# Substitutions in a minibinder against a Sesamum pectinesterase inhibitor domain-containing protein

The target was a pectinesterase inhibitor domain-containing protein from Sesamum.

Target sequence: MRSIRFITSIFFIAITFSNNLTPFITYAASEPNKNVTKEFITGICTKTSNPSLCLDVLKDLIGHPLASTTFSTLVVRPMTAAESRARRTHKMLQDMYRGLIDPSSEVRDRYQRCLLGYDDVIKFLANAKRYMRKNNDKQVKTYASSAMKRADSCDKSFARPPQEPLPLRNANQKFKDLCNIIVVICNKK

Starting minibinder: MKEILEEILDTLFDMEDALLSKKYEVIDRDEEGGGDDDDSEEIKKLMREMYFIILAMMEAVRKALK

In silico complex, binder last:
Amino acid sequence: MRSIRFITSIFFIAITFSNNLTPFITYAASEPNKNVTKEFITGICTKTSNPSLCLDVLKDLIGHPLASTTFSTLVVRPMTAAESRARRTHKMLQDMYRGLIDPSSEVRDRYQRCLLGYDDVIKFLANAKRYMRKNNDKQVKTYASSAMKRADSCDKSFARPPQEPLPLRNANQKFKDLCNIIVVICNKK
Amino acid sequence: MKEILEEILDTLFDMEDALLSKKYEVIDRDEEGGGDDDDSEEIKKLMREMYFIILAMMEAVRKALK
Repeated sequence: MRSIRFITSIFFIAITFSNNLTPFITYAASEPNKNVTKEFITGICTKTSNPSLCLDVLKDLIGHPLASTTFSTLVVRPMTAAESRARRTHKMLQDMYRGLIDPSSEVRDRYQRCLLGYDDVIKFLANAKRYMRKNNDKQVKTYASSAMKRADSCDKSFARPPQEPLPLRNANQKFKDLCNIIVVICNKK
Repeated sequence: MKEILEEILDTLFDMEDALLSKKYEVIDRDEEGGGDDDDSEEIKKLMREMYFIILAMMEAVRKALK
């Protein structure tokens, strides 16, 4: 179903081009925009918790004639990556929870707390996107930080045996690292 | 007239979101061993070009709103 919506979205974009949106593209491209350099992106990413991931997320902007260093252009990439990771981690948690056999109440509560935490994460990222569209860096930082804390709380719920499943630990860490990219960009503004 | 431009900008944000969401869905699936084929590279390339076109349209609309 997402593939059908994606294909429909591509066709809709192509149709809007035939409706003479080309002048808007020409107007935007005619202004000098030489600000997305490797040094600029590296300057952001060296301040993050995972510089390699940060570069993977932002590298497509480097040197592209249509790219810019506006707040929303920089933030939307780690924001959307974080949202995708969060949805997949939430599904992973649902599958793990449904697959529990005779769990203790403590183990059941850990997975329920992680699930509730990622419910909050998805809402926090939706709010962060709204404030991103309004260039409100303070609110974007607040919601991204709150989302990161929920993933961290999920990790910490496994402080006692049985050990956190490695796929969940890796997913939580990647999510926290993506949120950190957002926070670092907000701090630079 | 300002309201129409703001609606166009909201639509462009939604298109941007859809393209990036699909990109990261594919990346995350591949990392989980969903295993992939070389056709996904052509799709990634097409999505990248469409993404930058949407960025240019958003910039033009933002300038018109000033």

All structures and binding outcomes described here were computed, and none was measured experimentally.

## The central contacts of the two helices

Introduced into the starting binder, F52N left the predicted affinity about the same. In the binder's second helix, F52 had rested against target D60, L61, H64, L66 and A67, whereas the smaller, polar asparagine found no lasting partner. Binder R48 and R62 also lost hydrogen bonds, but binder Y51 gained contact with target R77, and binder E59 with target S68. These gains may have offset the missing ring. The starting design remained the incumbent, the best design so far.

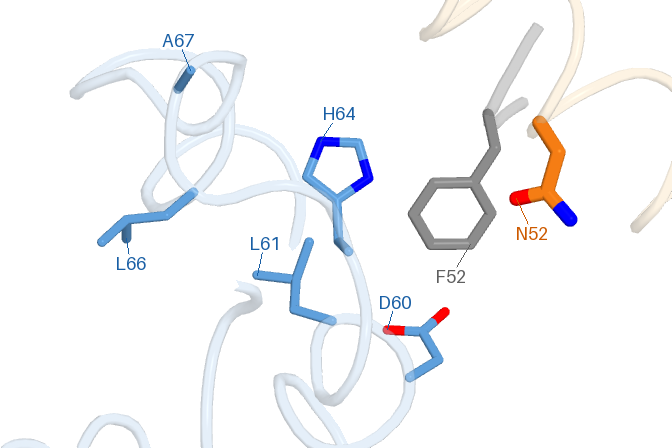
F52N beside target D60, L61, H64, L66 and A67, with the old side chain in gray, the new one in orange and target residues in blue. These views use one predicted model apiece and draw its polar contacts as dashes; some don't hold up in repeat predictions, and the text doesn't count them.

Following E16Q, the complex showed improved predicted binding. Both glutamate and glutamine at this first-helix position lay against target V76, while new contacts formed between binder F13 and target S72 and between binder L55 and target T73. Glutamine has nearly the shape of glutamate without its charge, which plausibly made it less costly to shield from water beside a valine. The variant became the incumbent, and Q16 was carried forward.

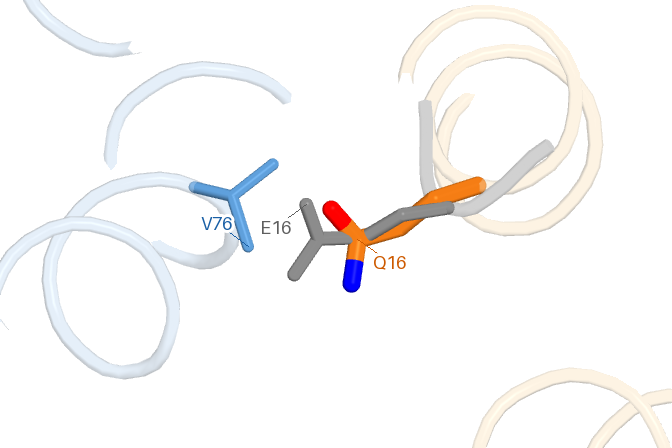
E16Q beside target V76.

Swapped into the incumbent, Y24S severely impaired modelled binding. The first-helix tyrosine had covered target T80 and A81, and with serine in its place the binder could not be reliably positioned on the target. No new contacts could therefore be assigned, although the result suggested that this surface needed a side chain much larger than serine. The substitution was discarded.

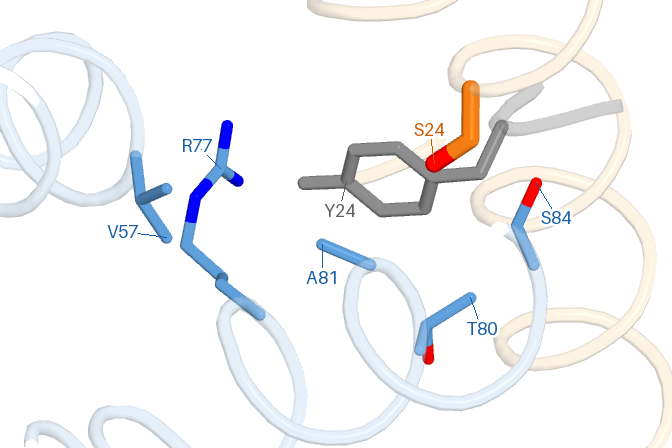
Y24S with target V57, R77, T80, A81 and S84.

## Peripheral and charged contacts

The computed reading of L46W was that it probably made no real difference to affinity. Binder L46, in the second helix, had only grazed target F11. The bulkier tryptophan settled against target I10, and binder R48 gained a salt bridge with target D60. Extra hydrophobic bulk near the target's N-terminus apparently offered little, and leucine was retained.

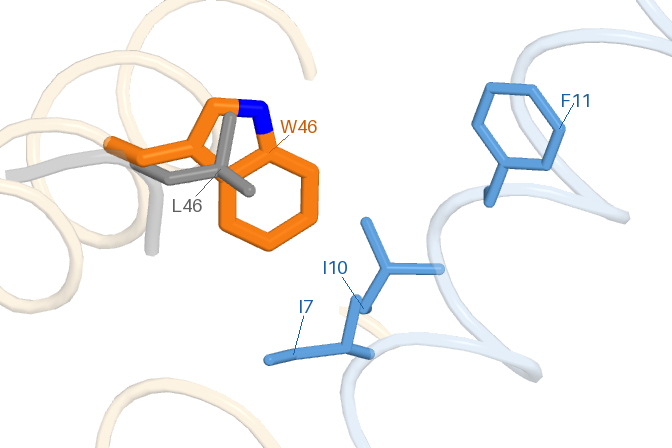
L46W with target I7, I10 and F11.

Placed in the first helix, F13D gave a predicted affinity that was essentially conserved. Phenylalanine had touched target S72 and R133; aspartate kept the contact with R133 and added a salt bridge to it. Other interactions disappeared, including the salt bridge from binder E31 to target R85. The new charge pair may have balanced these losses, and the incumbent stood.

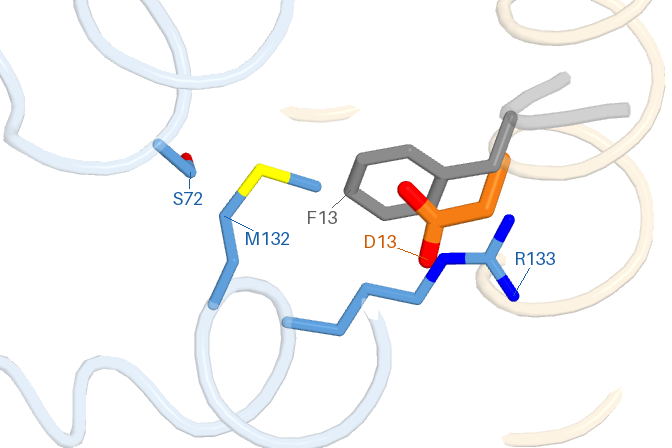
F13D with target S72, M132 and R133.

After E31K, the complex showed greatly impaired binding in the predictions. Binder E31, in the first helix, had formed salt bridges with target R85 and K174. Lysine removed them and put a positive charge close to target K174. Although binder D28 gained a salt bridge with target R88, exchanging attraction for repulsion at this basic patch was the likely cause of the decline. Glutamate was kept.

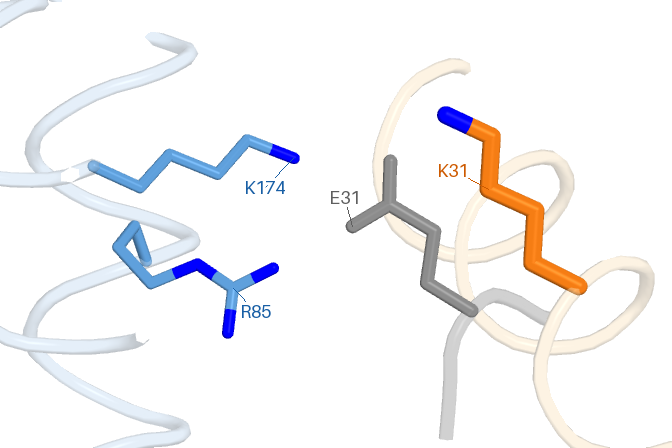
E31K with target R85 and K174.

## The first helix against target residues 76 to 81

Made in the incumbent, Q16M sharply weakened predicted binding. Methionine lay against target V76 just as glutamine had, and binder K22 even gained a hydrogen bond to target S3, so the contacts did not explain the loss. Glutamine had now outperformed both a charged and a hydrophobic alternative, which suggested a preference for a neutral, polar side chain. Q16 stayed in place.

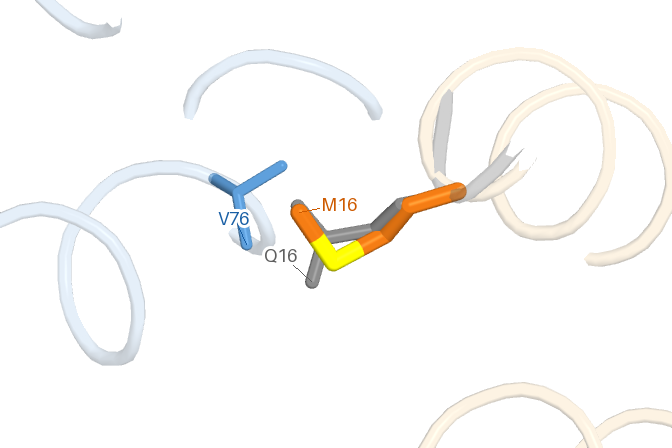
Q16M beside target V76.

For Y24F, the calculations pointed to a gain in affinity. Phenylalanine preserved the tyrosine's contacts with target T80 and A81 and also reached target V57 and R77. Elsewhere, binder R48 gained a salt bridge with target D60, while binder E31 lost its bridge to target R85.

Together with the serine result, this suggested that the aromatic ring was the useful part of tyrosine. Removing the hydroxyl may have let the ring sit more closely among the target's nonpolar groups. The variant, now carrying E16Q/Y24F, became the incumbent.

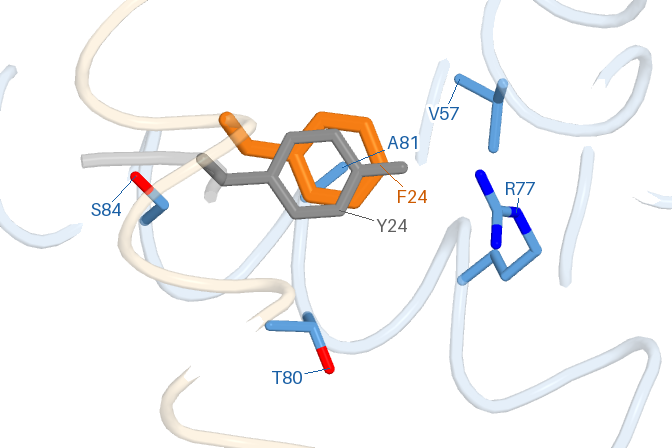
Y24F with target V57, R77, T80, A81 and S84.

## The second helix and the loop around target L66

Introduced into this new incumbent, F52N gave a predicted affinity that was badly compromised. The ring's broad contact with target D60, L61, H64, L66 and A67 gave way to a hydrogen bond from asparagine to target H64. The binder shifted, and its R48, L55 and A56 lost their respective contacts with target D60, T73 and L66.

The same substitution had been tolerated in the starting design, so its cost depended on the surrounding sequence. The arrangement adopted with E16Q/Y24F may have relied more heavily on the ring to seat the second helix. F52 was retained.

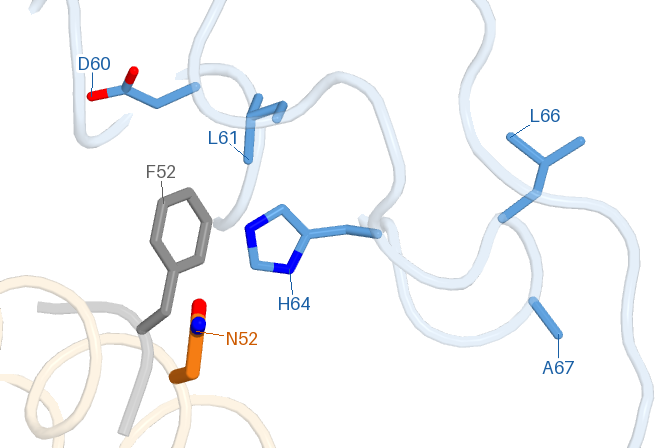
F52N in the E16Q/Y24F binder, with target D60, L61, H64, L66 and A67.

Following L55A, the modelled complex bound much more weakly. Binder L55 had reached target T73, but the short alanine made no persistent contact. The effect extended to the first helix, where binder D17 lost its hydrogen bond to target T80 and binder E25 its backbone hydrogen bond to target S84. Leucine's bulk may thus have helped position both helices, and a new hydrogen bond from binder E49 to target H64 apparently did not compensate. The variant was set aside.

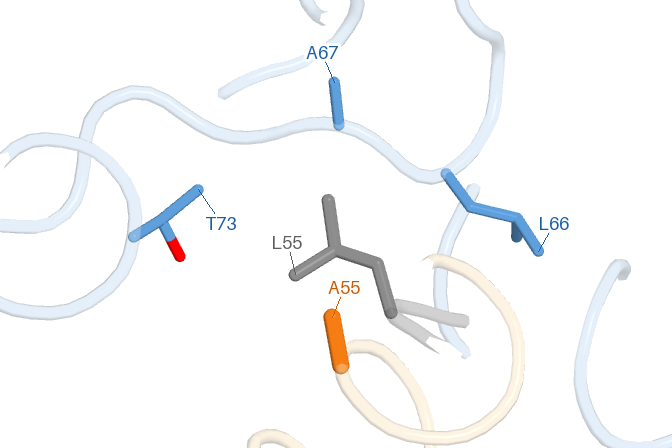
L55A with target L66, A67 and T73.

## The margins of the interface

Swapped into the incumbent, I4L did not appreciably alter predicted binding. Near the beginning of the binder's first helix, neither isoleucine nor leucine maintained contact with the target. An exchange between similar hydrophobic residues away from the interface presumably had little to act on, and it was not carried forward.

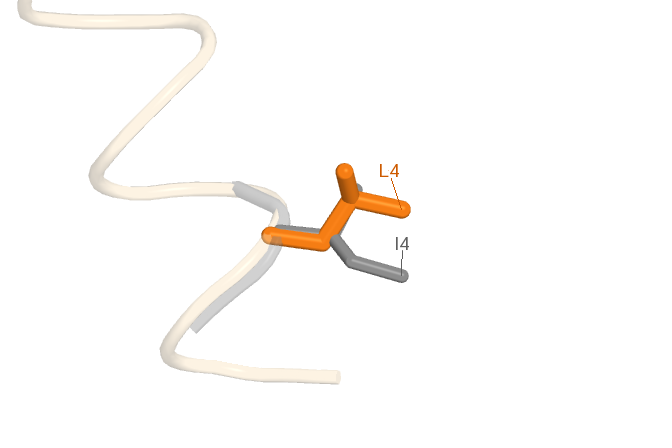
I4L, with the old binder overlaid on the new pose and no target residue near enough to draw.

The prediction for A60E was that affinity probably changed little. Binder A60, late in the second helix, had touched the target's F24. Glutamate made no stable contact, and the salt bridge between binder K63 and the target's E31 was also lost. Tolerance of both losses suggested that this end of the helix contributed little. The incumbent was unchanged.

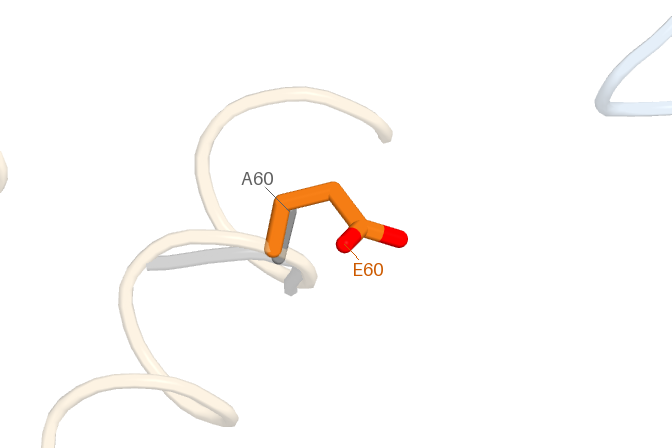
A60E, with the old binder superimposed on the new pose and no target residue close enough to show.

Introduced into the first helix, T11A left the computed affinity roughly where it had been. Neither threonine nor alanine engaged the target consistently, although binder M50 gained a contact with target A14. Alanine generally favors helices more than threonine does, but no binding advantage emerged in the prediction, and T11 was kept.

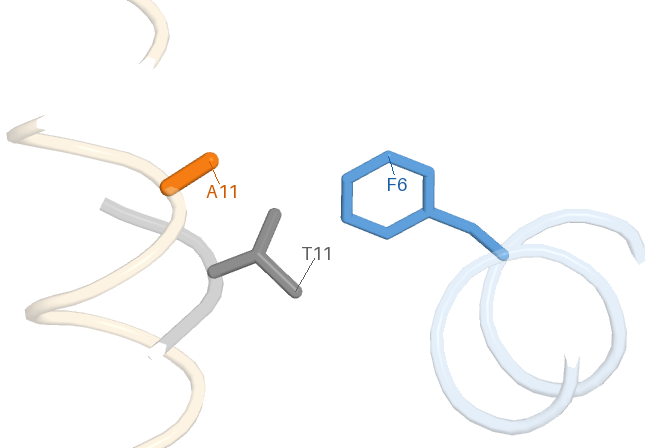
T11A with target F6.

## The basic patch at target R85, R88 and K174

Following D28G, the complex showed a large loss of predicted binding. Binder D28, in the first helix, had lain against target R85 and formed a salt bridge with target K174, whereas glycine only brushed target R88. Binder E32 also lost its salt bridge to target R85, and binder E25 its backbone hydrogen bond to target S84. Both the missing charge and glycine's tendency to loosen a helix could have contributed, and this variant could not separate them. Aspartate was retained.

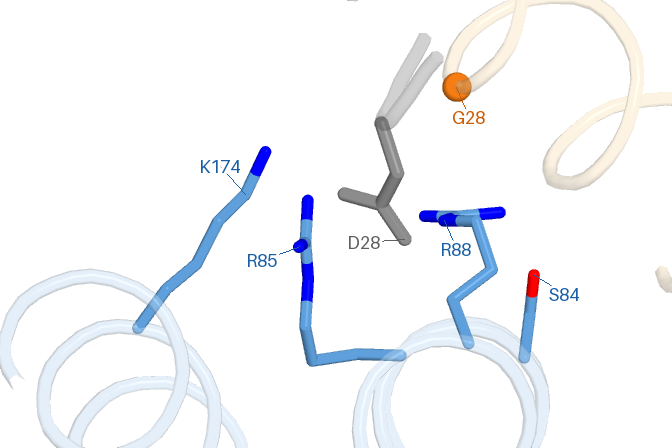
D28G with target S84, R85, R88 and K174.

Placed in the incumbent, E32R strongly impaired computed binding. Binder E32, a helical turn beyond D28, had formed salt bridges with target R85 and R88, but arginine held no lasting contact. Binder D28 picked up a bridge to target R88, while the backbone hydrogen bond from binder E25 to target S84 disappeared. As with E31K, a positive side chain appeared poorly suited to this basic surface, and the substitution was rejected.

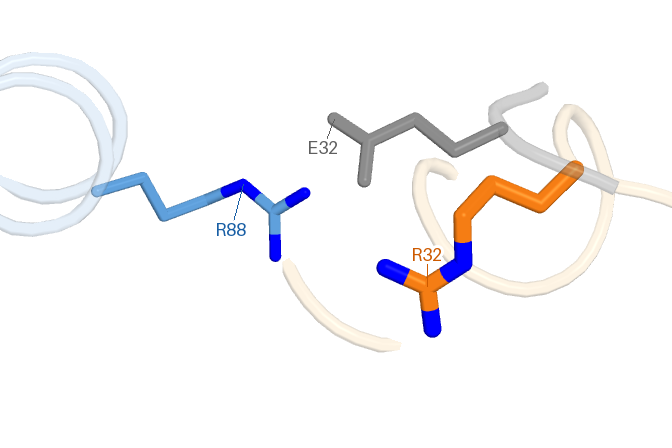
E32R beside target R88, with the old binder overlaid on the new pose.

## The interface as a whole

The best design overall carried E16Q/Y24F. Its predicted binding was far better than that of the starting design, and its interface was modelled with confidence.

Final sequence: MKEILEEILDTLFDMQDALLSKKFEVIDRDEEGGGDDDDSEEIKKLMREMYFIILAMMEAVRKALK

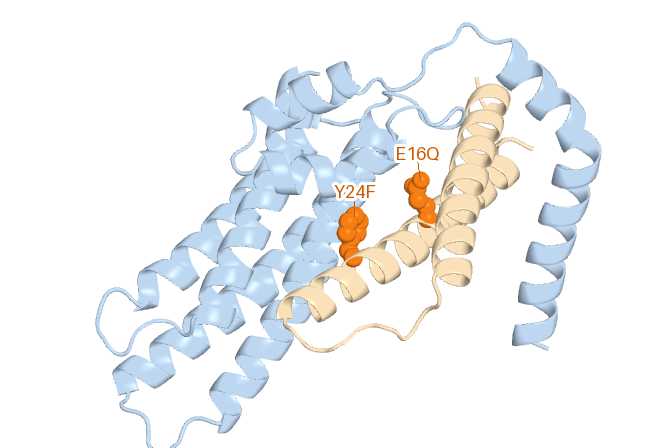
The whole final complex, with the target in pale blue, the binder in pale orange and the side chains changed by E16Q/Y24F as orange spheres.

The predictions favored a binder with a largely nonpolar center. In the first helix, phenylalanine was the best residue tried at position 24, against target V57, R77, T80 and A81, and neutral, polar glutamine was the best at position 16, beside target V76. In the second helix, the best design needed the ring of F52 against the region around target L66 and the bulk of L55 against target T73. The substitutions tried at binder positions 4, 11, 13, 46 and 60 made little predicted difference.

Beside that center, the predictions favored acidic side chains at binder positions 28, 31 and 32, facing target R85, R88 and K174. They argued against positive charges or glycine in this acidic stretch, against methionine or a return to glutamate at binder position 16, and against shrinking the large nonpolar side chains at binder positions 24, 52 and 55.